# Side-chain swaps in an antibody Fv against Prp

The target is the ribosomal processing cysteine protease Prp from Bacillota.

Target sequence: MIDITVMDGDKGYKSLKCAGHADYDEYGKDVVCSAVSMLVINTVNGIEKLTDTVLKVTNSNSKDGMLEVVFPNETGKDATLLIDSMILGIKNVIKQYGDGFVSLKIV

Starting Fv, with the heavy and light chains each numbered sequentially: VH: EVQLVESGGVLVKPGGSLKLSCAASGFSFETHSMSWVRQTPEKRLEWVATIMHVGIITYYTDDVKGRFTVSRDNARNNLFLQMSHLRSEDTGIYYCSRSRTASYFRFWGRGTTLTVSS VL: DIQMTQSPTSLSVSVGETVTITCRISENVYNELAWYQQKEGKSPQLLVYAADELKDGVPSRFSGSGSGTQYSLKINSLQSEDFGNYYCQHYEDFPFTFGGGTKVEIK

Modelled complex:
């Protein structure tokens, strides 16, 4: 189960946390993990390289499937759009592979 | 403190036009999606329209497509709903609300009342 | 459109009683479900989002639960200020829809 949590704020998003592994069968788990990992990593890299939003990686452990990123000043307009695009993609993965593999919560 | 103040609701005859406004303060307006929700005289709640923070992407409930246009002025923190070809079933209290991509409505304005009647 | 069936339509209860309001939904909304309270003459107010997350400042006697196509709002030891109308709302995708409402009134 991959659990994705996005924390919303008054100015923009405050943080993004991705934790766990997909429990798809052996042949399928790489597809779900790859799809989710690409969406999350591309979004974090895009925010860092293409926007003026400050981010800090507060936890990163590929063995435990853990990534935690905070936005101390919250996301600006462009970074907010990138996170919105990531959320759209994650919702599509959940619809395609079922909600038993990936969960998304926006708090 | 987040504040949302709707205005412009009046009595209008069927077929008429009207523009509602919502003044927003206390948050970064330009990074939030904004929505209109109406409450009918029967107390039912109906989502009407959402405009994304970039101001190009809009969504409408089917009943209002082609008749209502949602817009925003990020420089003045204003949300608008331009309504035309009004019908009696458009009668209600219109609220504006702040949202993000997830459109649960955390903050609601006080509402402005539109009555469409002969 | 996603159909939202809220029950009961009304409740007549005394202060101190426990109430449960149910929202049945025509499709899985993946816990993207909110509950609102509306007191007479006031705007709706958010109580619960993400099915079970309590909005800050909402009393702990309120709780949300459920998954898939069925969700519930529970009010433990109802207080005099809790009388009013309650609505569920899904936000899984456009168009968003609300339940028909539940009136909670003094016995």
């Amino acid at each position: 189960m991959i659990d994705i949590t996005v924390m919303d704020g008054d100015k923009g998003y405050k943080s993004l946390k991705c934790a766990g592994h997909a429990d798809y069968d052996e042949y399928g788990k790489d597809v779900v993990c790859s799809a989710v990992s690409m969406l999350v990593i591309n979004t974090v890299n895009g925010i860092e390289k293409l926007t003026d939003t400050v981010l800090k990686v507060t936890n990163s452990n590929s063995k435990d499937g853990m990534l935690e990123v905070v936005f101390p000043n919250e996301t600006g307009k462009d970074a907010t759009l990138l996170i919105d695009s990531m959320i759209l993609g994650i919702k599509n993965v959940i619809k395609q592979y079922g909600d038993g593999f990936v969960s998304l919560k926006i708090v | 403190e987040v504040q949302l103040v709707e205005s412009g609701g009046v009595l209008v005859k069927p077929g008429g036009s009207l523009k509602l406004s919502c003044a927003a303060s206390g948050f970064s307006f330009e990074t939030h999606s904004m929505s209109w929700v109406r409450q009918t005289p029967e107390k039912r709640l109906e989502w009407v329209a959402t405009i994304m923070h970039v101001g190009i992407i809009t969504y409408y409930t089917d009943d209002v497509k082609g008749r209502f246009t949602v817009s925003r002025d990020n420089a003045r923190n204003n949300l608008f709903l331009q309504m035309s070809h009004l019908r009696s079933e458009d009668t209600g209290i219109y609220y504006c609300s702040r949202s993000r991509t997830a459109s649960y409505f955390r903050f609601w304005g006080r509402g402005t009342t539109l009555t469409v009647s002969s | 459109d996603i159909q939202m069936t809220q029950s009961p339509t009304s409740l007549s209860v005394s202060v101190g009683e426990t109430v449960t309001i149910t929202c049945r939904i025509s499709e899985n909304v993946y816990n993207e479900l909110a509950w609102y309270q509306q007191k007479e003459g006031k705007s709706p107010q958010l109580l619960v989002y993400a099915a079970d997350e309590l909005k800050d400042g909402v009393p702990s006697r309120f709780s949300g639960s459920g998954s898939g196509t069925q969700y519930s709002l529970k009010i433990n030891s109802l207080q005099s200020e809790d009388f009013g109308n309650y609505y569920c709302q899904h936000y899984e995708d456009f168009p968003f829809t609300f339940g028909g409402g539940t009136k909670v009134e003094i016995k």

All structures and binding effects described here are computed predictions, and none comes from an experiment.

## Heavy Arg98Lys/Thr101Leu

The first candidate changes CDR-H3, where heavy Arg98 forms a salt bridge with target Asp10, and heavy Thr101 hydrogen-bonds to target Tyr13 and rests against Asp84. The predicted effect is neutral, so the starting design remains the current lead.

Heavy Lys98 keeps the salt bridge, while Leu101 trades the hydrogen bond for contact with target Ile87. Some contacts elsewhere disappear, including the bridge from light Asp93 to target Lys95, so gains and losses may cancel.

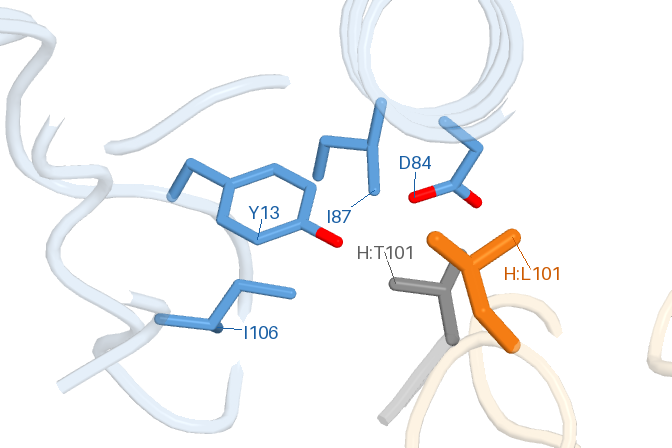
Heavy Thr101Leu, with the old side chain in gray, the new one in orange, and target Tyr13, Asp84, Ile87 and Ile106 in blue. Throughout, dashed lines are the polar contacts of just the one model drawn; the text goes by what most predictions agree on, which may be fewer bonds.

## Heavy Phe107Tyr/light Ala50Ile

Heavy Phe107 in CDR-H3 grazes target Asp10, and light Ala50 in CDR-L2 lies against target Lys105. Swapping both makes little predicted difference, and the current lead stays.

The new residues keep the same partners. However, target Lys105 loses its salt bridge with light Asp52 and its packing with light Glu53, perhaps because the bulkier isoleucine crowds it.

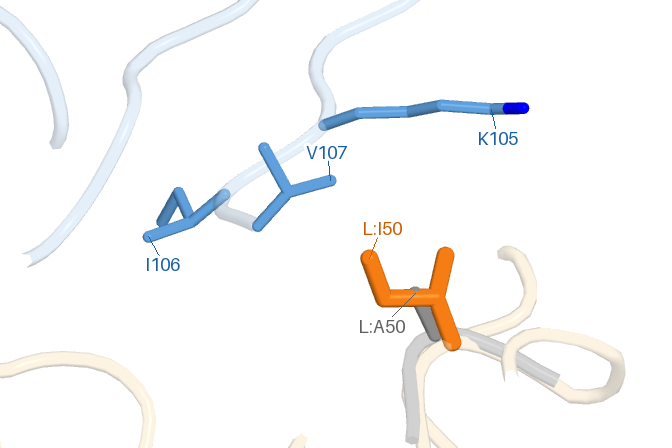
Light Ala50Ile beside target Lys105, Ile106 and Val107.

## Heavy Tyr104Leu/light Glu53Gly

Heavy Tyr104 in CDR-H3 only brushes target Ile106. Light Glu53 in CDR-L2 lies against target Lys105 and Val107 and pairs its charge with the lysine. The predicted effect is negative, and the candidate is dropped.

The complex cannot be modelled reliably, so the new contacts are unknown. Glycine has neither the charge nor the bulk of glutamate, a plausible cost, though the heavy swap may also contribute.

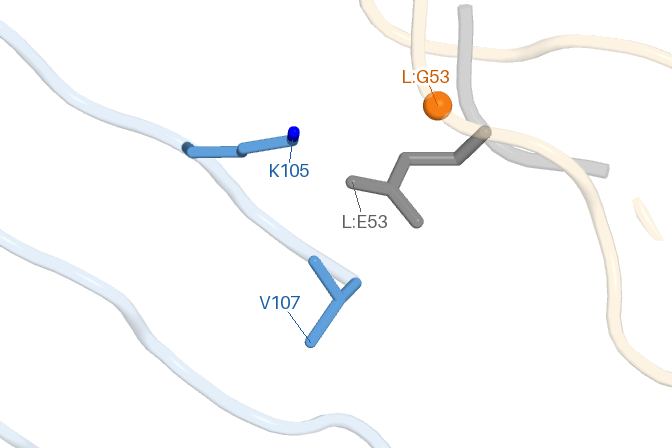
Light Glu53Gly with target Lys105 and Val107.

## Heavy His32Phe

In CDR-H1, heavy His32 hydrogen-bonds to the backbone of target Gly9 and Asp10 and sits against Asp10 and Lys11, all in one loop. With phenylalanine here, the predicted effect is positive, and this candidate becomes the current lead.

Heavy Phe32 rests on target Asp10 without those hydrogen bonds. Light Tyr30 also loses target Asp99, and light Asp93 its bridge to target Lys95. The gain belongs to this lone swap, but the contacts do not explain it. Possibly the larger, nonpolar ring is easier to bury.

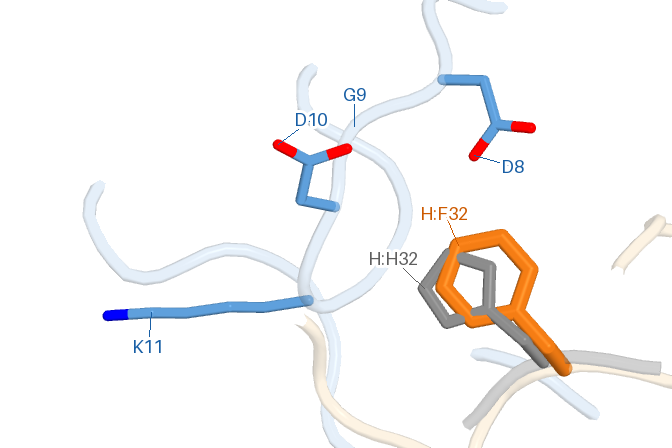
Heavy His32Phe next to target Asp8, Gly9, Asp10 and Lys11.

## Heavy Phe27Lys/light Tyr49Gln

Heavy Phe27 in CDR-H1 contacts target Asp10, and light Tyr49, a framework residue, contacts target Val107. Replacing them has a strongly negative predicted effect, so both rings stay.

No dependable binding arrangement emerges. Flexible polar side chains may fail to supply the packing of the rings, even where lysine could complement a nearby acid, but the two swaps cannot be judged separately.

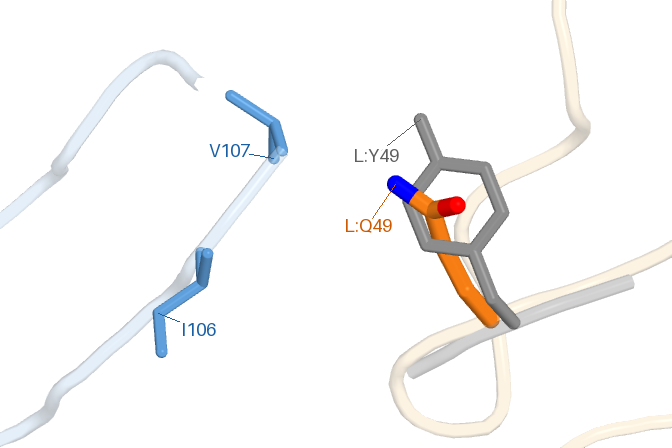
Light Tyr49Gln with target Ile106 and Val107.

## Heavy Ala102Lys/light Glu53Asp

Both positions face one target strand. Heavy Ala102 in CDR-H3 touches Ile106 there, while light Glu53 touches Val107 and forms a salt bridge with Lys105. The prediction is negative, leaving the current lead in place.

The model is too uncertain to show contacts. The new lysine may put a charge against a hydrophobic surface, or aspartate may be too short to do the work of glutamate.

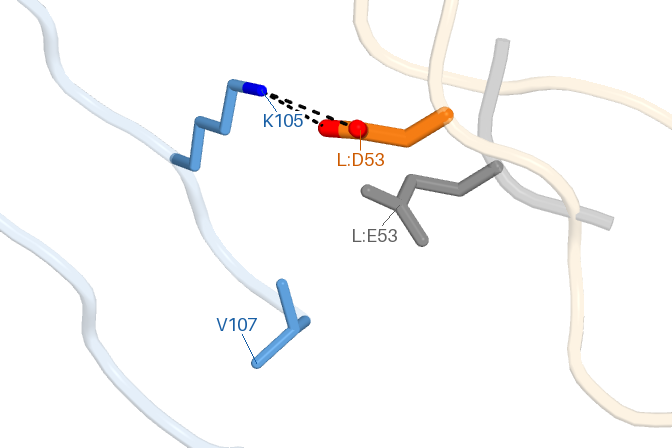
Light Glu53Asp near target Lys105 and Val107.

## Heavy Thr101Val/Ala102Leu

In the current lead, heavy Thr101 meets target Asp84 and heavy Ala102 meets target Ile106. The pair has a positive predicted effect, and both swaps are carried forward.

Heavy Val101 now fits against Asp84, Ile87 and Leu88 on a target helix. Heavy Leu102 reaches target Leu88 and Lys91, and its backbone hydrogen-bonds to that lysine. Heavy Tyr104 gains a bond to the backbone of target Ile106, while heavy Arg100 loses those to target Gly9 and Gly12. Covering the helix's hydrophobic face probably outweighs the losses, with the credit belonging to the pair.

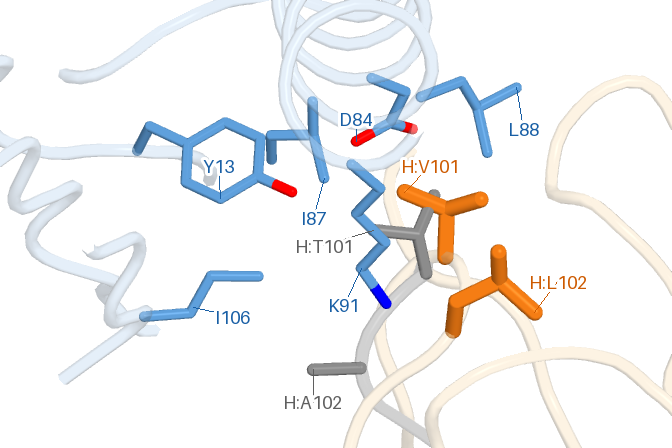
Heavy Thr101Val/Ala102Leu among target Tyr13, Asp84, Ile87, Leu88, Lys91 and Ile106.

## Heavy Ser103Asp/Tyr104Asn

Further along CDR-H3, heavy Ser103 skims target Ile106, while heavy Tyr104 leans on it and bonds to its backbone. The predicted effect is about neutral, and neither swap is kept.

Heavy Asp103 remains marginal and Asn104 finds no stable partner. Heavy Leu102 also stops packing against target Lys91. The tyrosine's contacts therefore seem dispensable, at least in this combination.

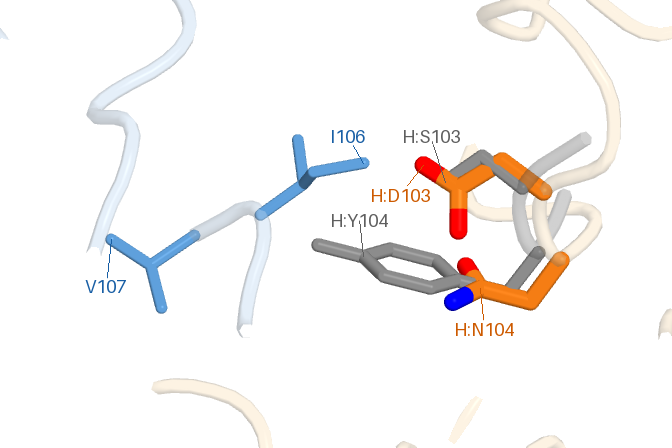
Heavy Ser103Asp/Tyr104Asn with target Ile106 and Val107.

## Heavy Ser28Thr/light Glu32Asp

Heavy Ser28 in CDR-H1 shares a backbone-to-backbone hydrogen bond with target Asp10 and touches Lys11. Light Glu32 in CDR-L1 lies along target Lys91 in a salt bridge. Here the predicted effect is positive, making this candidate the current lead.

Heavy Thr28 keeps the same contacts, and light Asp32 keeps the bridge without the packing. No added contact accounts for the gain. Branched threonine may steady its loop, or the shorter acid may lose less freedom on binding.

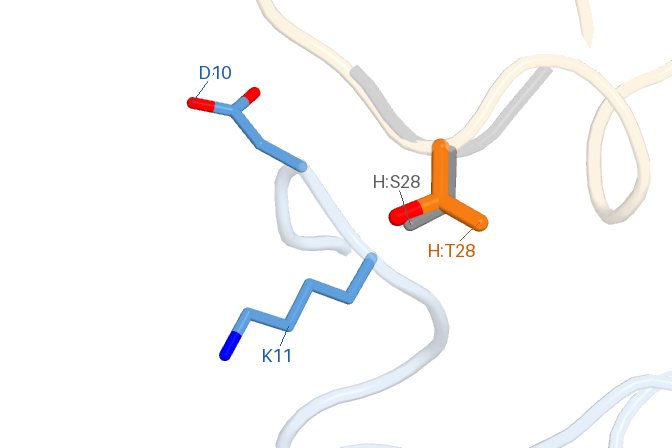
Heavy Ser28Thr beside target Asp10 and Lys11.

## Heavy Arg98Lys/light Glu92Asp

Heavy Arg98 bonds to the backbone of target Gly9 and pairs with Asp10. Light Glu92 in CDR-L3 pairs with target Lys95. Both swaps preserve charge, yet their predicted effect is negative and they are set aside.

Light Asp92 retains its bridge, but heavy Lys98 loses steady contact, and heavy Arg100 takes up the bond to target Gly9. Losing the bridge to target Asp10 may be the cost. Lysine kept it in the first candidate, so its performance seems to depend on context.

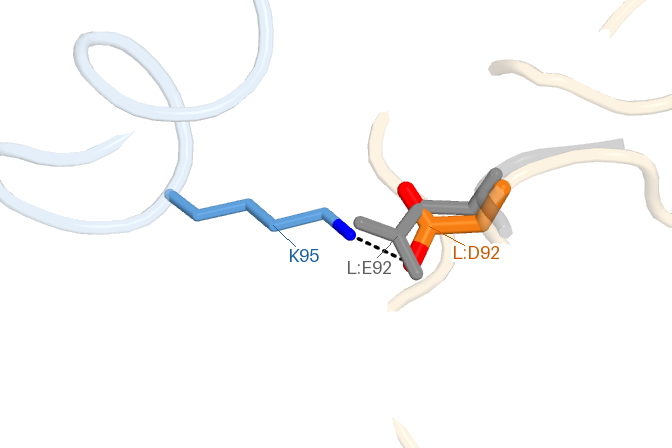
Light Glu92Asp with target Lys95.

## Heavy Thr28Val/Thr31Asp

These CDR-H1 threonines hold the target loop by its backbone, heavy Thr28 at Asp10 and heavy Thr31 at Lys11. A large negative effect is predicted, and the current lead is unchanged.

Heavy Val28 makes no lasting contact, heavy Asp31 rests against target Lys77, and heavy Phe27 loses target Asp10. Valine could in principle make the same backbone bond as threonine, so its loss suggests that the pair shifts CDR-H1.

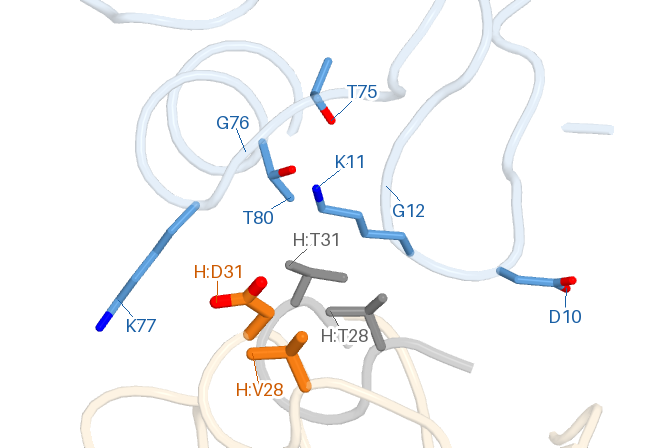
Heavy Thr28Val/Thr31Asp with target residues including Asp10, Lys11, Lys77 and Thr80.

## Heavy Phe27Arg/light Tyr49Phe

Heavy Phe27 sits against target Asp10, and light Tyr49 against target Val107. This candidate's predicted effect is negative, and it is not adopted.

Light Phe49 preserves its contact, and heavy Arg27 adds a salt bridge to target Asp10. Next door, however, heavy Thr28 loses its hold on target Asp10 and Lys11. The new charge pair may not repay the disturbed fit between the loops.

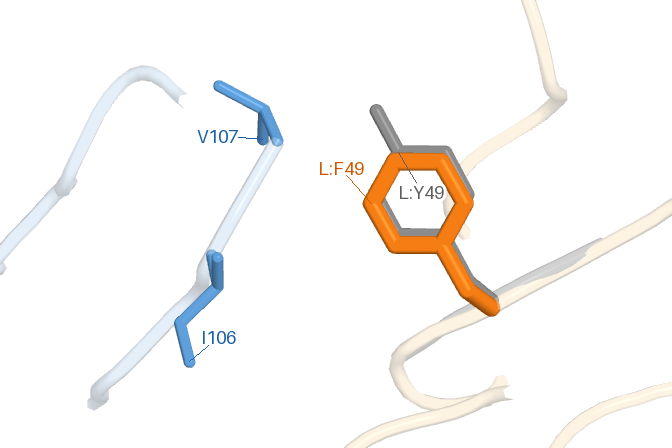
Light Tyr49Phe beside target Ile106 and Val107.

## Heavy Ser103Gln/light Tyr30Val

Heavy Ser103 lightly contacts target Ile106, while light Tyr30 in CDR-L1 spans target Ile94, Lys95 and Asp99. The swaps are negative in the prediction and are discarded.

Heavy Gln103 packs more fully against target Ile106, but light Val30 misses target Lys95, and light Asp52 loses its bridge to target Lys105. Valine may be too small to cover this part of the helix.

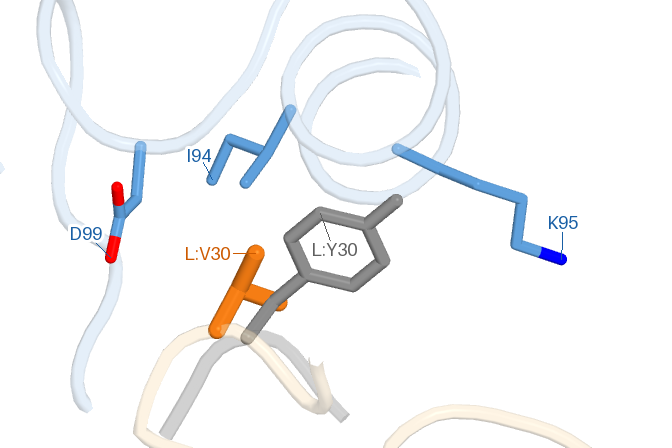
Light Tyr30Val with target Ile94, Lys95 and Asp99.

## Heavy Thr31Lys/Phe32Leu

Heavy Thr31 hydrogen-bonds to the backbone of target Lys11, and heavy Phe32 lies against target Asp10 and Lys11. The predicted effect is sharply negative, so the current lead stands.

The Fv cannot be placed with confidence. Lysine removes a hydroxyl and brings positive charge near target Lys11 and Lys77, while leucine removes a flat ring. Either could unsettle the fit.

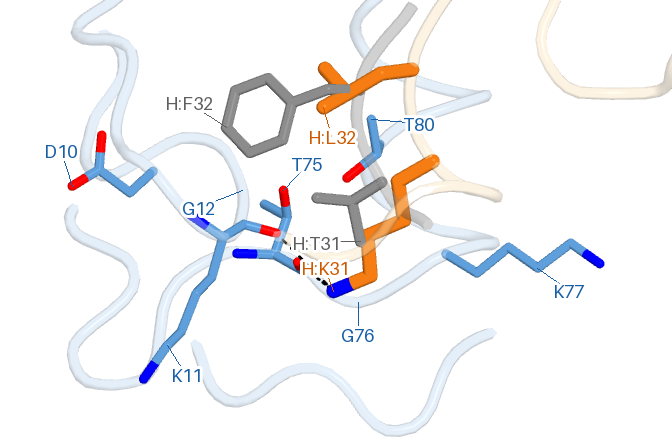
Heavy Thr31Lys/Phe32Leu with target residues including Asp10, Lys11, Lys77 and Thr80.

## Heavy Val101Asn/light Asn28Lys

Heavy Val101 contacts target Asp84 and Leu88, whereas light Asn28 in CDR-L1 scarcely reaches target Asp99. Together the swaps have a strongly negative predicted effect and go no further.

Heavy Asn101 keeps only target Asp84, and heavy Leu102 loses target Leu88 as well. Light Lys28 has no consistent partner, and light Glu92 loses its bridge to target Lys95. A polar amide on the hydrophobic patch is a likely cause, though it is not tested alone.

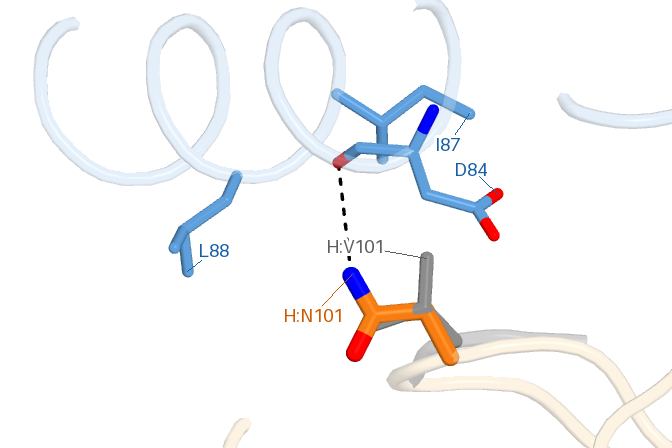
Heavy Val101Asn with target Asp84, Ile87 and Leu88.

## Heavy Arg106Lys

Heavy Arg106 belongs to CDR-H3 but makes no persistent contact with the target. The prediction is essentially unchanged, and arginine stays.

Lysine makes no such contact either, as might be expected of a charge-preserving swap away from the contact surface.

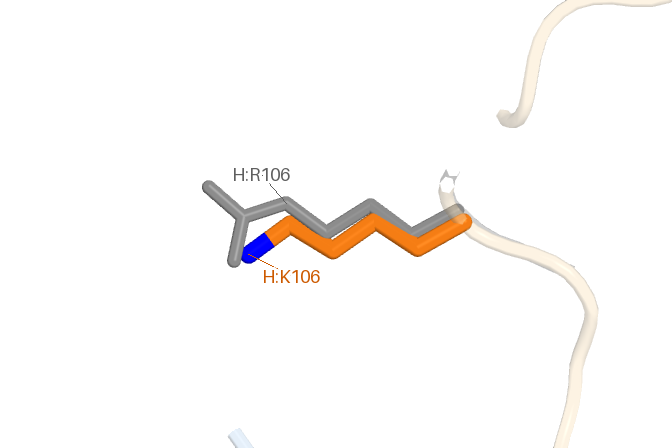
Heavy Arg106Lys, with no target residue close enough to draw.

## Heavy Ile56Ser/light Glu92Val

Heavy Ile56 in CDR-H2 has no regular target partner, and light Glu92 forms a salt bridge with target Lys95. The predicted effect is positive, and both swaps enter the current lead.

Heavy Ser56 also lacks a steady contact, while light Val92 only grazes target Lys91 and Lys95. The contacts leave the gain unexplained, although they suggest that this salt bridge is expendable.

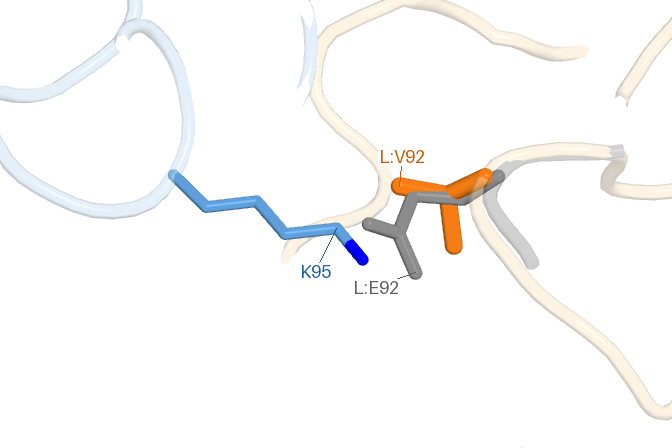
Light Glu92Val beside target Lys95.

## Heavy Phe27Glu/Tyr104Leu

Heavy Phe27 rests on target Asp10, and heavy Tyr104 bonds to the backbone of target Ile106. The predicted effect is negative by a wide margin, and neither swap is retained.

Heavy Glu27 just brushes target Lys11, and heavy Leu104 has no stable contact. Heavy Thr28 switches its hydrogen bond from target Asp10 to Lys11, and heavy His53 loses its bond to target Lys77. Repulsion between the new glutamate and target Asp10 is plausible, especially as losing the tyrosine was tolerated earlier, but leucine may share the blame.

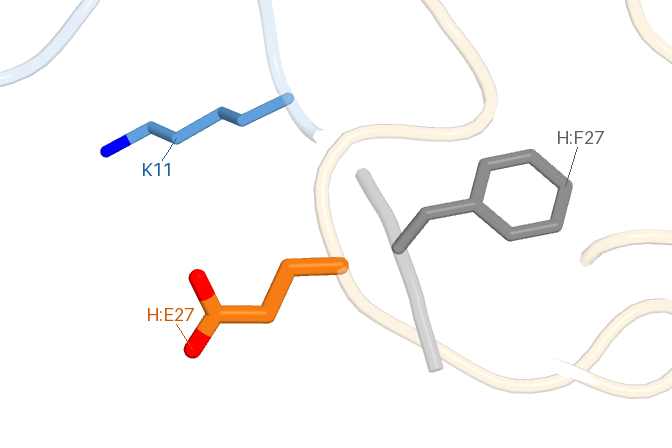
Heavy Phe27Glu near target Lys11, with the old binder overlaid on the new pose.

## The final design and what the predictions favor

The best design overall is the candidate that adds heavy Ile56Ser/light Glu92Val. In full, it carries heavy Ser28Thr/His32Phe/Ile56Ser/Thr101Val/Ala102Leu and light Glu32Asp/Glu92Val. Relative to the start, the predicted effect is strongly positive, and the interface is modelled with confidence.

Final Fv: VH: EVQLVESGGVLVKPGGSLKLSCAASGFTFETFSMSWVRQTPEKRLEWVATIMHVGSITYYTDDVKGRFTVSRDNARNNLFLQMSHLRSEDTGIYYCSRSRVLSYFRFWGRGTTLTVSS VL: DIQMTQSPTSLSVSVGETVTITCRISENVYNDLAWYQQKEGKSPQLLVYAADELKDGVPSRFSGSGSGTQYSLKINSLQSEDFGNYYCQHYVDFPFTFGGGTKVEIK

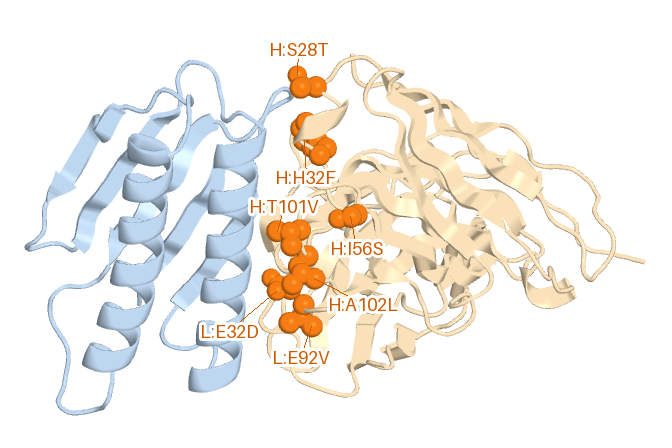
The final complex, with the target in pale blue, the binder in pale orange and side chains that differ from the start as orange spheres.

On the target helix around Ile87 and Leu88, the predictions favor hydrophobic side chains, specifically heavy Val101 together with Leu102. At the target's Asp10 and Lys11 loop, they favor aromatic rings at heavy 27 and 32 and threonines at heavy 28 and 31. Heavy Arg98 and Arg100 supply positive charge for target Asp10 and Asp8, while heavy His53 and Val54 cover target Leu81.

The target's lysines are met by light-chain acids: Asp32 for target Lys91, Asp52 and Glu53 for target Lys105, and Asp93 for target Lys95. A broad ring at light 30 appears to suit target Ile94 and Lys95.

The predictions disfavor charges at heavy 27 or 31, polar or charged replacements for heavy Val101 and Leu102, and shorter side chains at light 30 or 53, though all these warnings come from paired swaps. An added salt bridge need not improve predicted binding, particularly when it comes at the cost of the fit against the target loop.